Nanobody swaps against an ArnR1-like winged helix domain

The target was an ArnR1-like winged helix-turn-helix domain-containing protein from Thermoprotei.

Target sequence: MKKRSRARIVYDILNHLAFRGSTTITGVSYIARMPYDRAEELVMDLEKRGLVRITKTESGRIVSITDKGLKALEDLEKAIKILEKLGLDTT

Starting nanobody, numbered sequentially along the chain: QVQLQESGGGSVQAGGSLKLSCAASGRTSSILRMGWFRQAPGQDREFVATIFRSGIANYADSVKGRFTISRDNAKNTGYLQMNSLKPEDTAVYYCAALARRPGSGFDLVAYWGQGTQVTVSS

The predicted pose of the binder on its target:
């Protein structure tokens, strides 16, 4: 089975957050198709880079996109369109 | 803080076209990205298309080549041109806007319209 690139996984997470709203770390694990512990590591890395924010609520930890994350998403969409025009793999 | 109103829905035969509009009001300068989603009976809400303020757009595979999203930043209005419509496109279409939350934070929030029905008969 072909794996998605890390860039594609990050894109999918940010794109989901941009309009579907915040999600849990469990929700990220479904989007990224990875175990909870790996999804947690990825989310913490994204927060360290300023792309998402983790907020603790009564129902658990909620992940939401930041302004910097939205800018990264826009840059990723531009890159994907360039790759598609060149006939390159965008997965 | 942001209100969205869809219009332009209706009934059309397969192969036809419709153009949806989404007028935004309120704190429209805070809108960074607009989008269209759809929901058929018994299905989850499905991504259709999005567009950034810059004009960069993205589409679901099922509509790529048939639908075109656009926006007029001066009028605070988004559009979805739907061509070559199929019965499978029948759904309630929702406009969405991603905007900065007012107040002290960096938070983003999505606003949704009430939806407009699109029906494509074979």

All structures were computed, and changes in binding come from a prediction model's rating of each interface, not from measurement.

1. The swap N58R replaced a CDR2 asparagine that hydrogen-bonded to target Tyr11. Predicted affinity decreased, and the starting design remained the baseline. The mutant could not be placed reliably; perhaps the long, charged arginine fitted poorly where a short amide had sat.

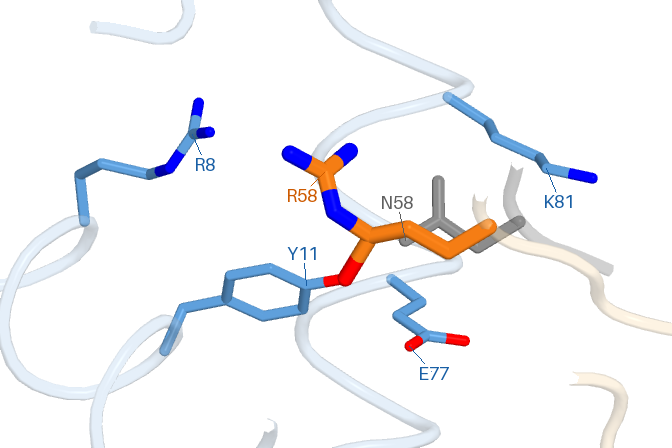
N58R near target Tyr11 and Glu77, with the old side chain gray, the new one orange and target residues blue. Throughout, dashed lines are the polar contacts of just the one model drawn; a bond that most other predictions lack is treated as absent in the text.

2. This mutant paired R33Y in CDR1 with A57T in CDR2. Arg33 had hydrogen-bonded to target Asn15, lain against Phe19 and formed a salt bridge with Glu77, while Ala57 grazed target Lys81. The pair was predicted to be harmful and was dropped. No dependable pose emerged to explain why.

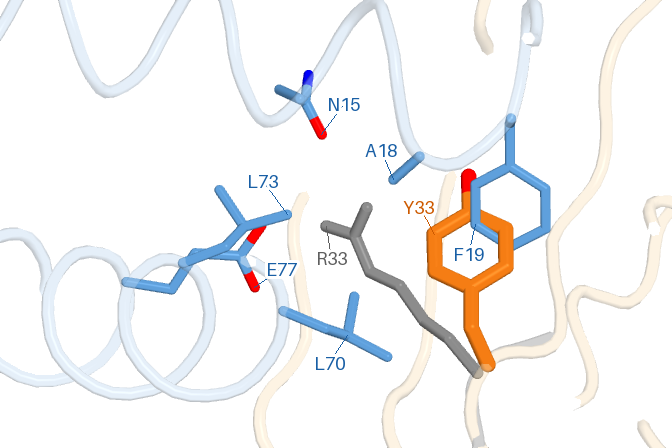
R33Y, laid onto the earlier pose, near target Asn15, Phe19 and Glu77.

3. R53K in CDR2 accompanied L98V and P102S in CDR3. Of the old residues, only Leu98 had steady partners: target Ala18, Phe19 and Leu70. Predicted affinity was about unchanged, and the baseline stayed. The shorter Val98 lost target Leu70, apparently at little cost, while binder Arg33 reached target Leu73.

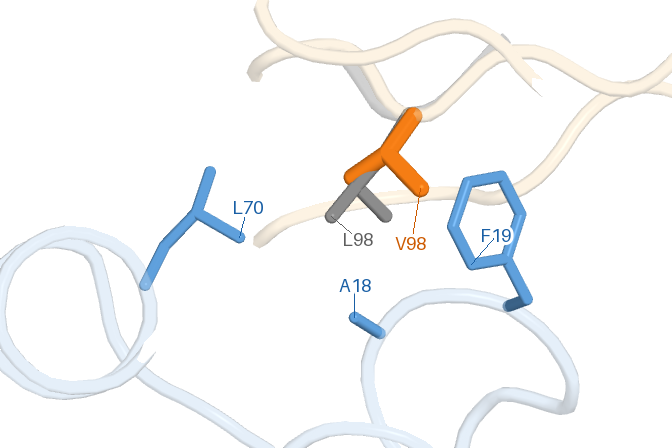
L98V beside target Ala18, Phe19 and Leu70.

4. N58K was combined with the CDR3 swaps F106K and L108Y. Asn58 had bonded to target Tyr11, Phe106 had brushed target Arg53 and Asp67, and Leu108 had rested on target Leu70. The modelled interaction got weaker, and the swaps were discarded. With the pose uncertain, none could be singled out.

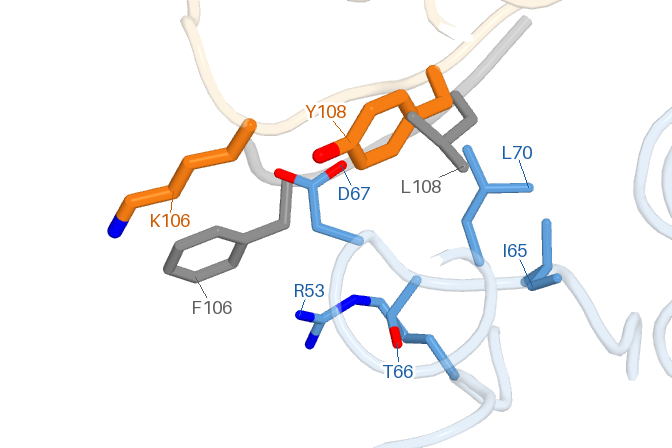
L108Y and F106K, laid onto the earlier pose, near target Arg53, Asp67 and Leu70.

5. R33Y was tried with F106Y and A110P in CDR3. Arg33 had engaged target Asn15, Phe19 and Glu77, whereas Phe106 only skimmed the target and Ala110 had no regular partner. This mutant was predicted to bind more tightly and became the baseline. Tyr33 lay against target Ala18, Phe19 and Leu70, Tyr106 met target Thr66 and formed a main-chain hydrogen bond with Asp67, and Pro110 grazed target Phe19. Binder Asp107 gained a salt bridge to target Arg53, and binder Leu108 reached target Asp67. Broader nonpolar contact and a better-seated CDR3 may both have contributed.

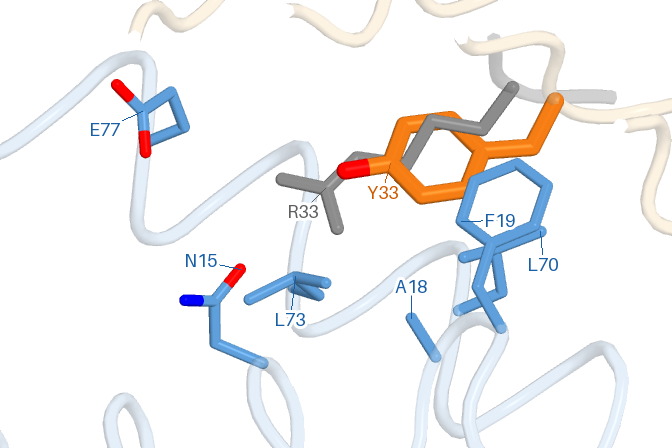
R33Y among target Ala18, Phe19 and Leu70.

6. D107L replaced the CDR3 aspartate that leaned on target Arg53 and paired with its charge. Predicted affinity increased, and the swap was carried forward. Leu107 still touched that arginine, and binder Pro110 settled onto target Phe19. Exposed salt bridges often contribute little because water competes for both charges, so covering the arginine's hydrocarbon stem may have been worth more.

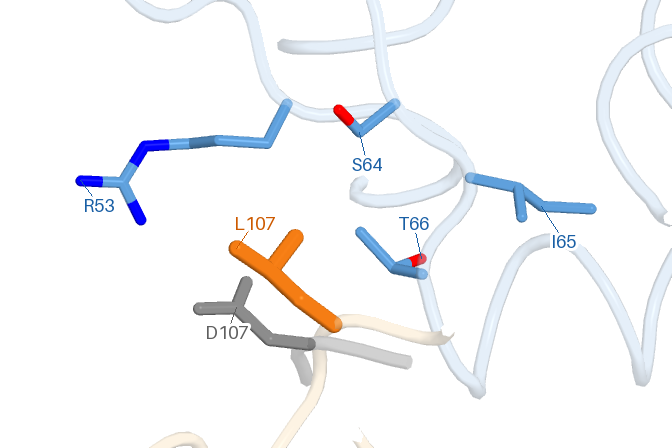
D107L beside target Arg53 and Thr66.

7. R100D and L108I altered CDR3, where Arg100 had formed a salt bridge with target Asp67 and Leu108 had covered target Ile65, Thr66, Asp67 and Leu70. The mutant was far inferior by the score and was set aside. Its pose was unresolved. Repulsion between binder Asp100 and target Asp67 is a plausible cause, though isoleucine's different branching may also have mattered.

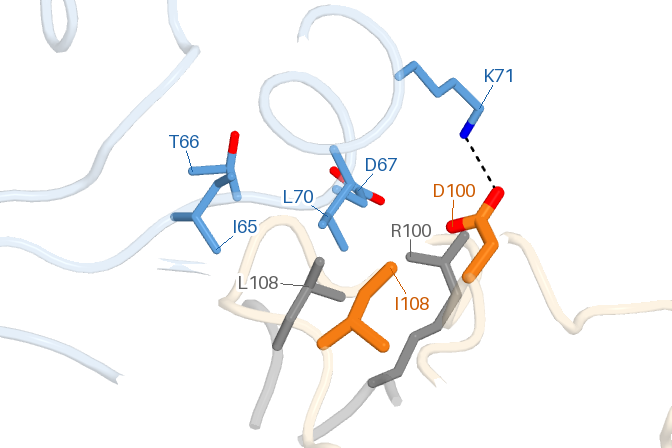
L108I and R100D near target Thr66, Asp67 and Leu70.

8. A57T and N58I came with S104G in CDR3. The Ala57 backbone had bonded to target Lys81, Asn58 had engaged target Tyr11 and Glu77, and Ser104 had no lasting contact. Predicted affinity decreased sharply, so the baseline held. Thr57 added a hydrogen bond to target Lys81, but Ile58 lost target Tyr11 and lay against Phe19, Leu73 and Glu77. Binder Phe47 gained target Phe19, while binder Ala96 lost it and binder Phe52 lost target Leu73, suggesting disturbed packing at the centre.

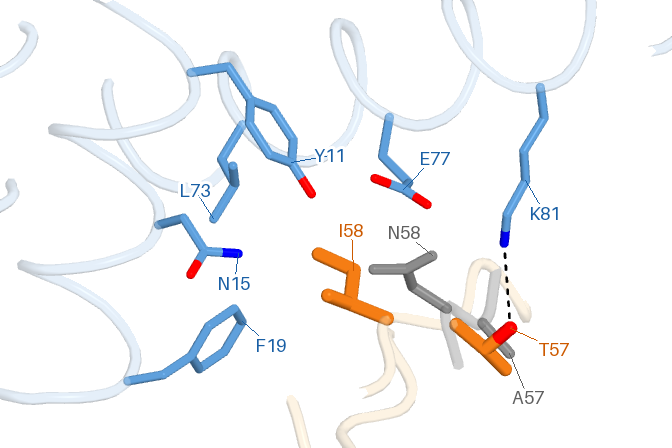
N58I and A57T near target Tyr11, Phe19 and Lys81.

9. A57T was paired with L98V. Ala57 had held target Lys81 through its backbone, and Leu98 had touched target Ala18, Phe19 and Leu70. The modelled interaction got stronger, and both swaps entered the baseline. Thr57 kept the backbone bond, Val98 gave up target Leu70, and binder Tyr33 gained a hydrogen bond to target Asn15. The smaller valine may have let the tyrosine settle, although neither swap was tested alone.

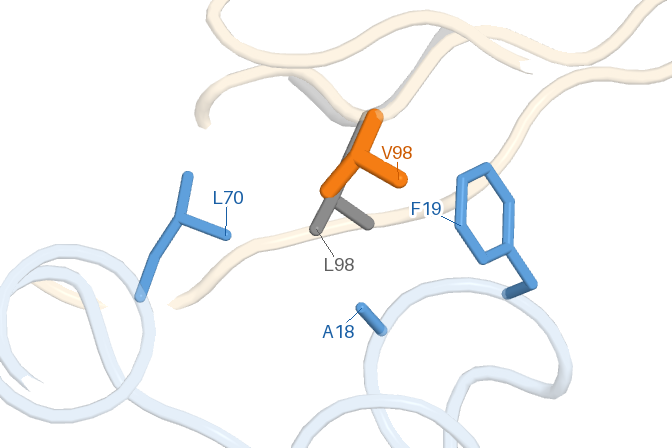
L98V with target Ala18, Phe19 and Leu70.

10. N58I and P102S replaced the asparagine touching target Tyr11 and Glu77 and a proline without a steady partner. This mutant was predicted to bind much more weakly and was dropped. No trustworthy pose was found. Since P102S had been tolerated in mutant 3, isoleucine in these surroundings was the likelier cause.

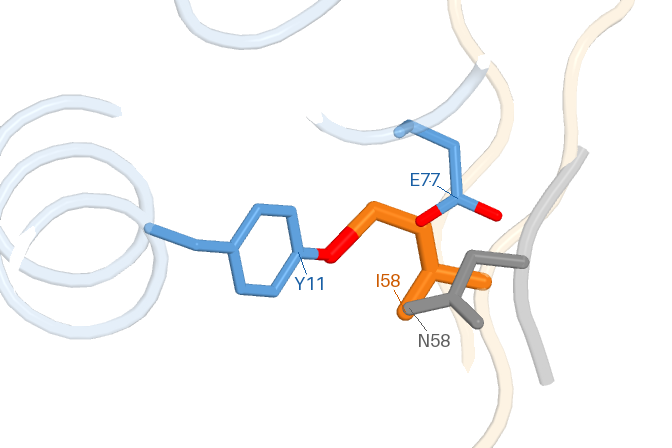
N58I near target Tyr11 and Glu77.

11. L32R, I56V and L108P changed one residue in each CDR. Leu32 had touched target Leu70, Ile56 had spanned target Glu74, Glu77 and Lys78, and Leu108 had covered target Ile65 to Asp67 and Leu70. The set was predicted to be very harmful and was not kept. Arg32 added a salt bridge to target Asp67, Val56 lost target Glu74, and Pro108 retained the leucine's partners. Binder Tyr106 lost its main-chain bond to target Asp67, and binder Trp112 left target Phe19, possibly reflecting a distorted CDR3.

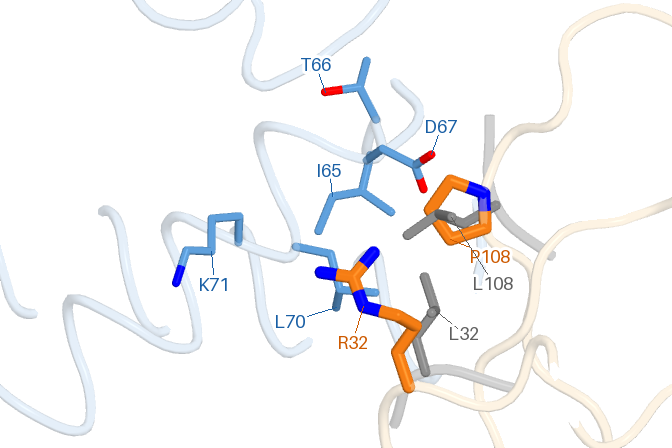
L108P and L32R near target Thr66, Asp67 and Leu70.

12. M34I in CDR1 joined N58K and L107S. Met34 had brushed target Phe19, Asn58 had engaged target Tyr11 and Glu77, and Leu107 had covered target Arg53. The modelled interaction got much weaker, leaving the baseline in place. The pose was too uncertain to interpret, but a positive charge at binder position 58 had again accompanied a loss.

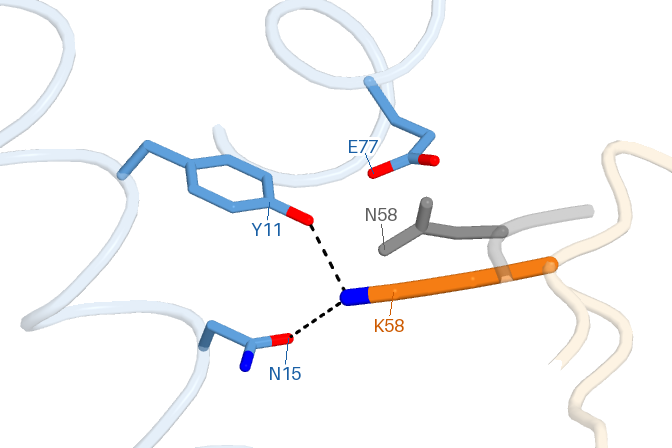
N58K near target Tyr11, Asn15 and Glu77.

13. L32R alone replaced the leucine resting on target Leu70. Predicted affinity decreased steeply, and the swap was not adopted. Arg32 kept that contact and added a salt bridge to target Asp67, so the contacts did not explain the loss. This swap could therefore have sufficed for the decline in mutant 11.

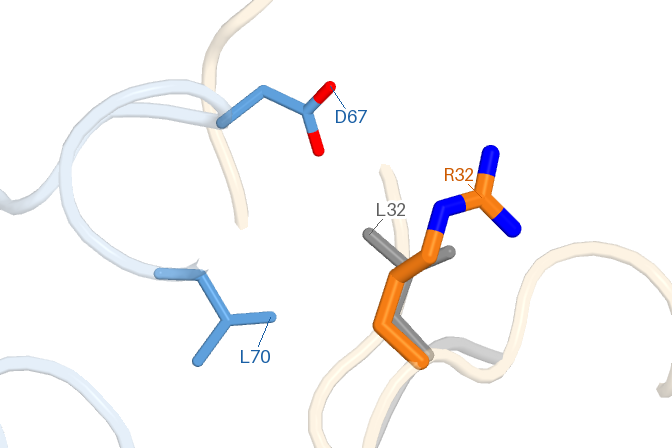
L32R beside target Asp67 and Leu70.

14. L32R was combined with T50G and N58I in CDR2. Leu32 had touched target Leu70, Thr50 target Phe19, and Asn58 target Tyr11 and Glu77. The mutant was superior by the score and became the baseline. Arg32 again paired with target Asp67, Gly50 made no steady contact, and binder Phe47 reached target Phe19. Ile58 now lay against target Tyr11, Leu73 and Glu77, without the Phe19 contact of mutant 8. Removing the threonine side chain may have made room for isoleucine, although T50G was never tested alone.

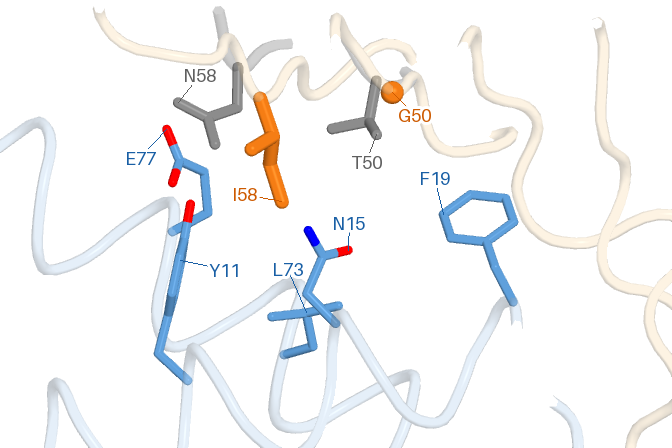
N58I and T50G near target Tyr11, Phe19 and Leu73.

15. Y33R, I58N and P110A restored starting residues. Tyr33 had bonded to target Asn15 and covered Ala18, Phe19, Leu70 and Leu73; Ile58 had touched target Tyr11, Leu73 and Glu77; Pro110 had met target Phe19 and Gly21. Much weaker binding was predicted, and the baseline stood. Asn58 regained its bond to target Tyr11, but Arg33 kept only target Asn15 and Phe19, Ala110 lost target Gly21, and binder Val98 lost target Ala18. Thinner nonpolar packing was the likely cost.

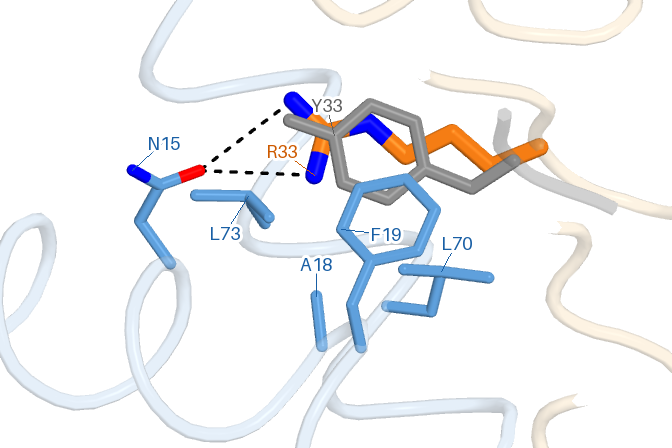
Y33R among target Asn15, Phe19, Leu70 and Leu73.

16. I56E, I58N and Y106E came together. Ile56 had spanned target Glu74, Glu77 and Lys78, Ile58 had touched target Tyr11, Leu73 and Glu77, and Tyr106 had engaged target Arg53, Thr66 and Asp67. The set was predicted to be harmless but no improvement, so the baseline stayed. Glu56 formed a salt bridge with target Lys81, Glu106 formed one with target Arg53, and Asn58 bonded to target Tyr11. Lost packing and the closeness of Glu56 to target Glu77 may have offset these gains.

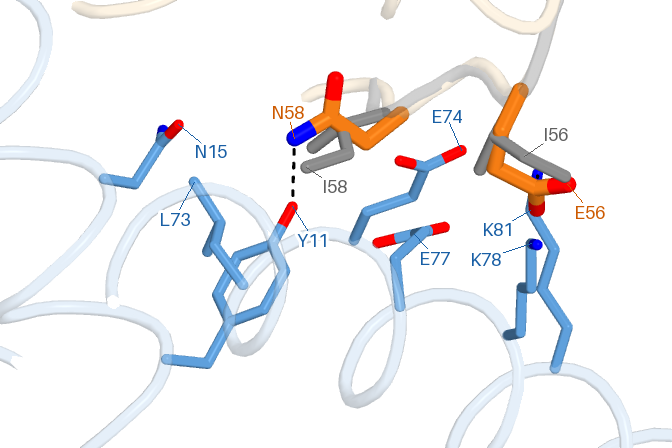
I56E and I58N near target Tyr11, Glu77 and Lys81.

The best design was mutant 14, predicted to bind far more tightly than the start, with a confidently modelled interface. It carried L32R, R33Y, T50G, A57T, N58I, L98V, F106Y, D107L and A110P.

Final sequence: QVQLQESGGGSVQAGGSLKLSCAASGRTSSIRYMGWFRQAPGQDREFVAGIFRSGITIYADSVKGRFTISRDNAKNTGYLQMNSLKPEDTAVYYCAAVARRPGSGYLLVPYWGQGTQVTVSS

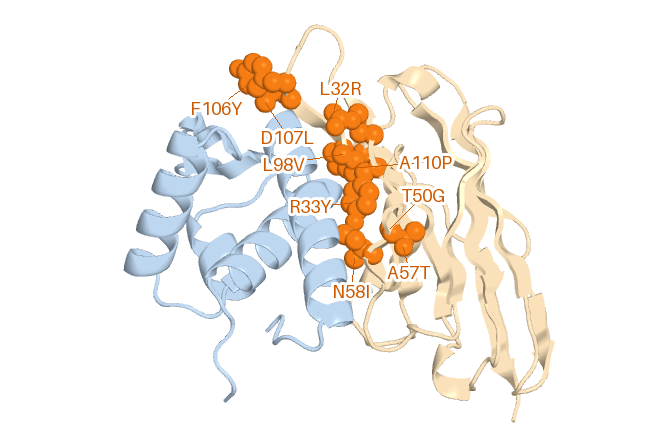
The final complex, with the target pale blue, the binder pale orange and side chains that differ from the start as orange spheres.

The predictions favor a binder that surrounds target Phe19 and covers Leu70 and Leu73 with aromatic and aliphatic side chains. Binder Tyr33 is central, offering both a ring and a hydrogen bond, supported by Phe37, Phe47, Phe52, Val98, Pro110 and Trp112. Toward target Arg53 and Asp67, they favor a CDR3 with a positive Arg100, leucines at 107 and 108, and a main-chain bond from position 106. Binder position 58 suits asparagine, or isoleucine in the company of Gly50 and Arg32.

The predictions disfavor a positive charge at binder position 58, and Arg32 or Ile58 outside that trio. Asp100 and replacements for Leu108 also fared poorly, though only tested alongside other swaps. An added salt bridge did not by itself ensure higher predicted affinity.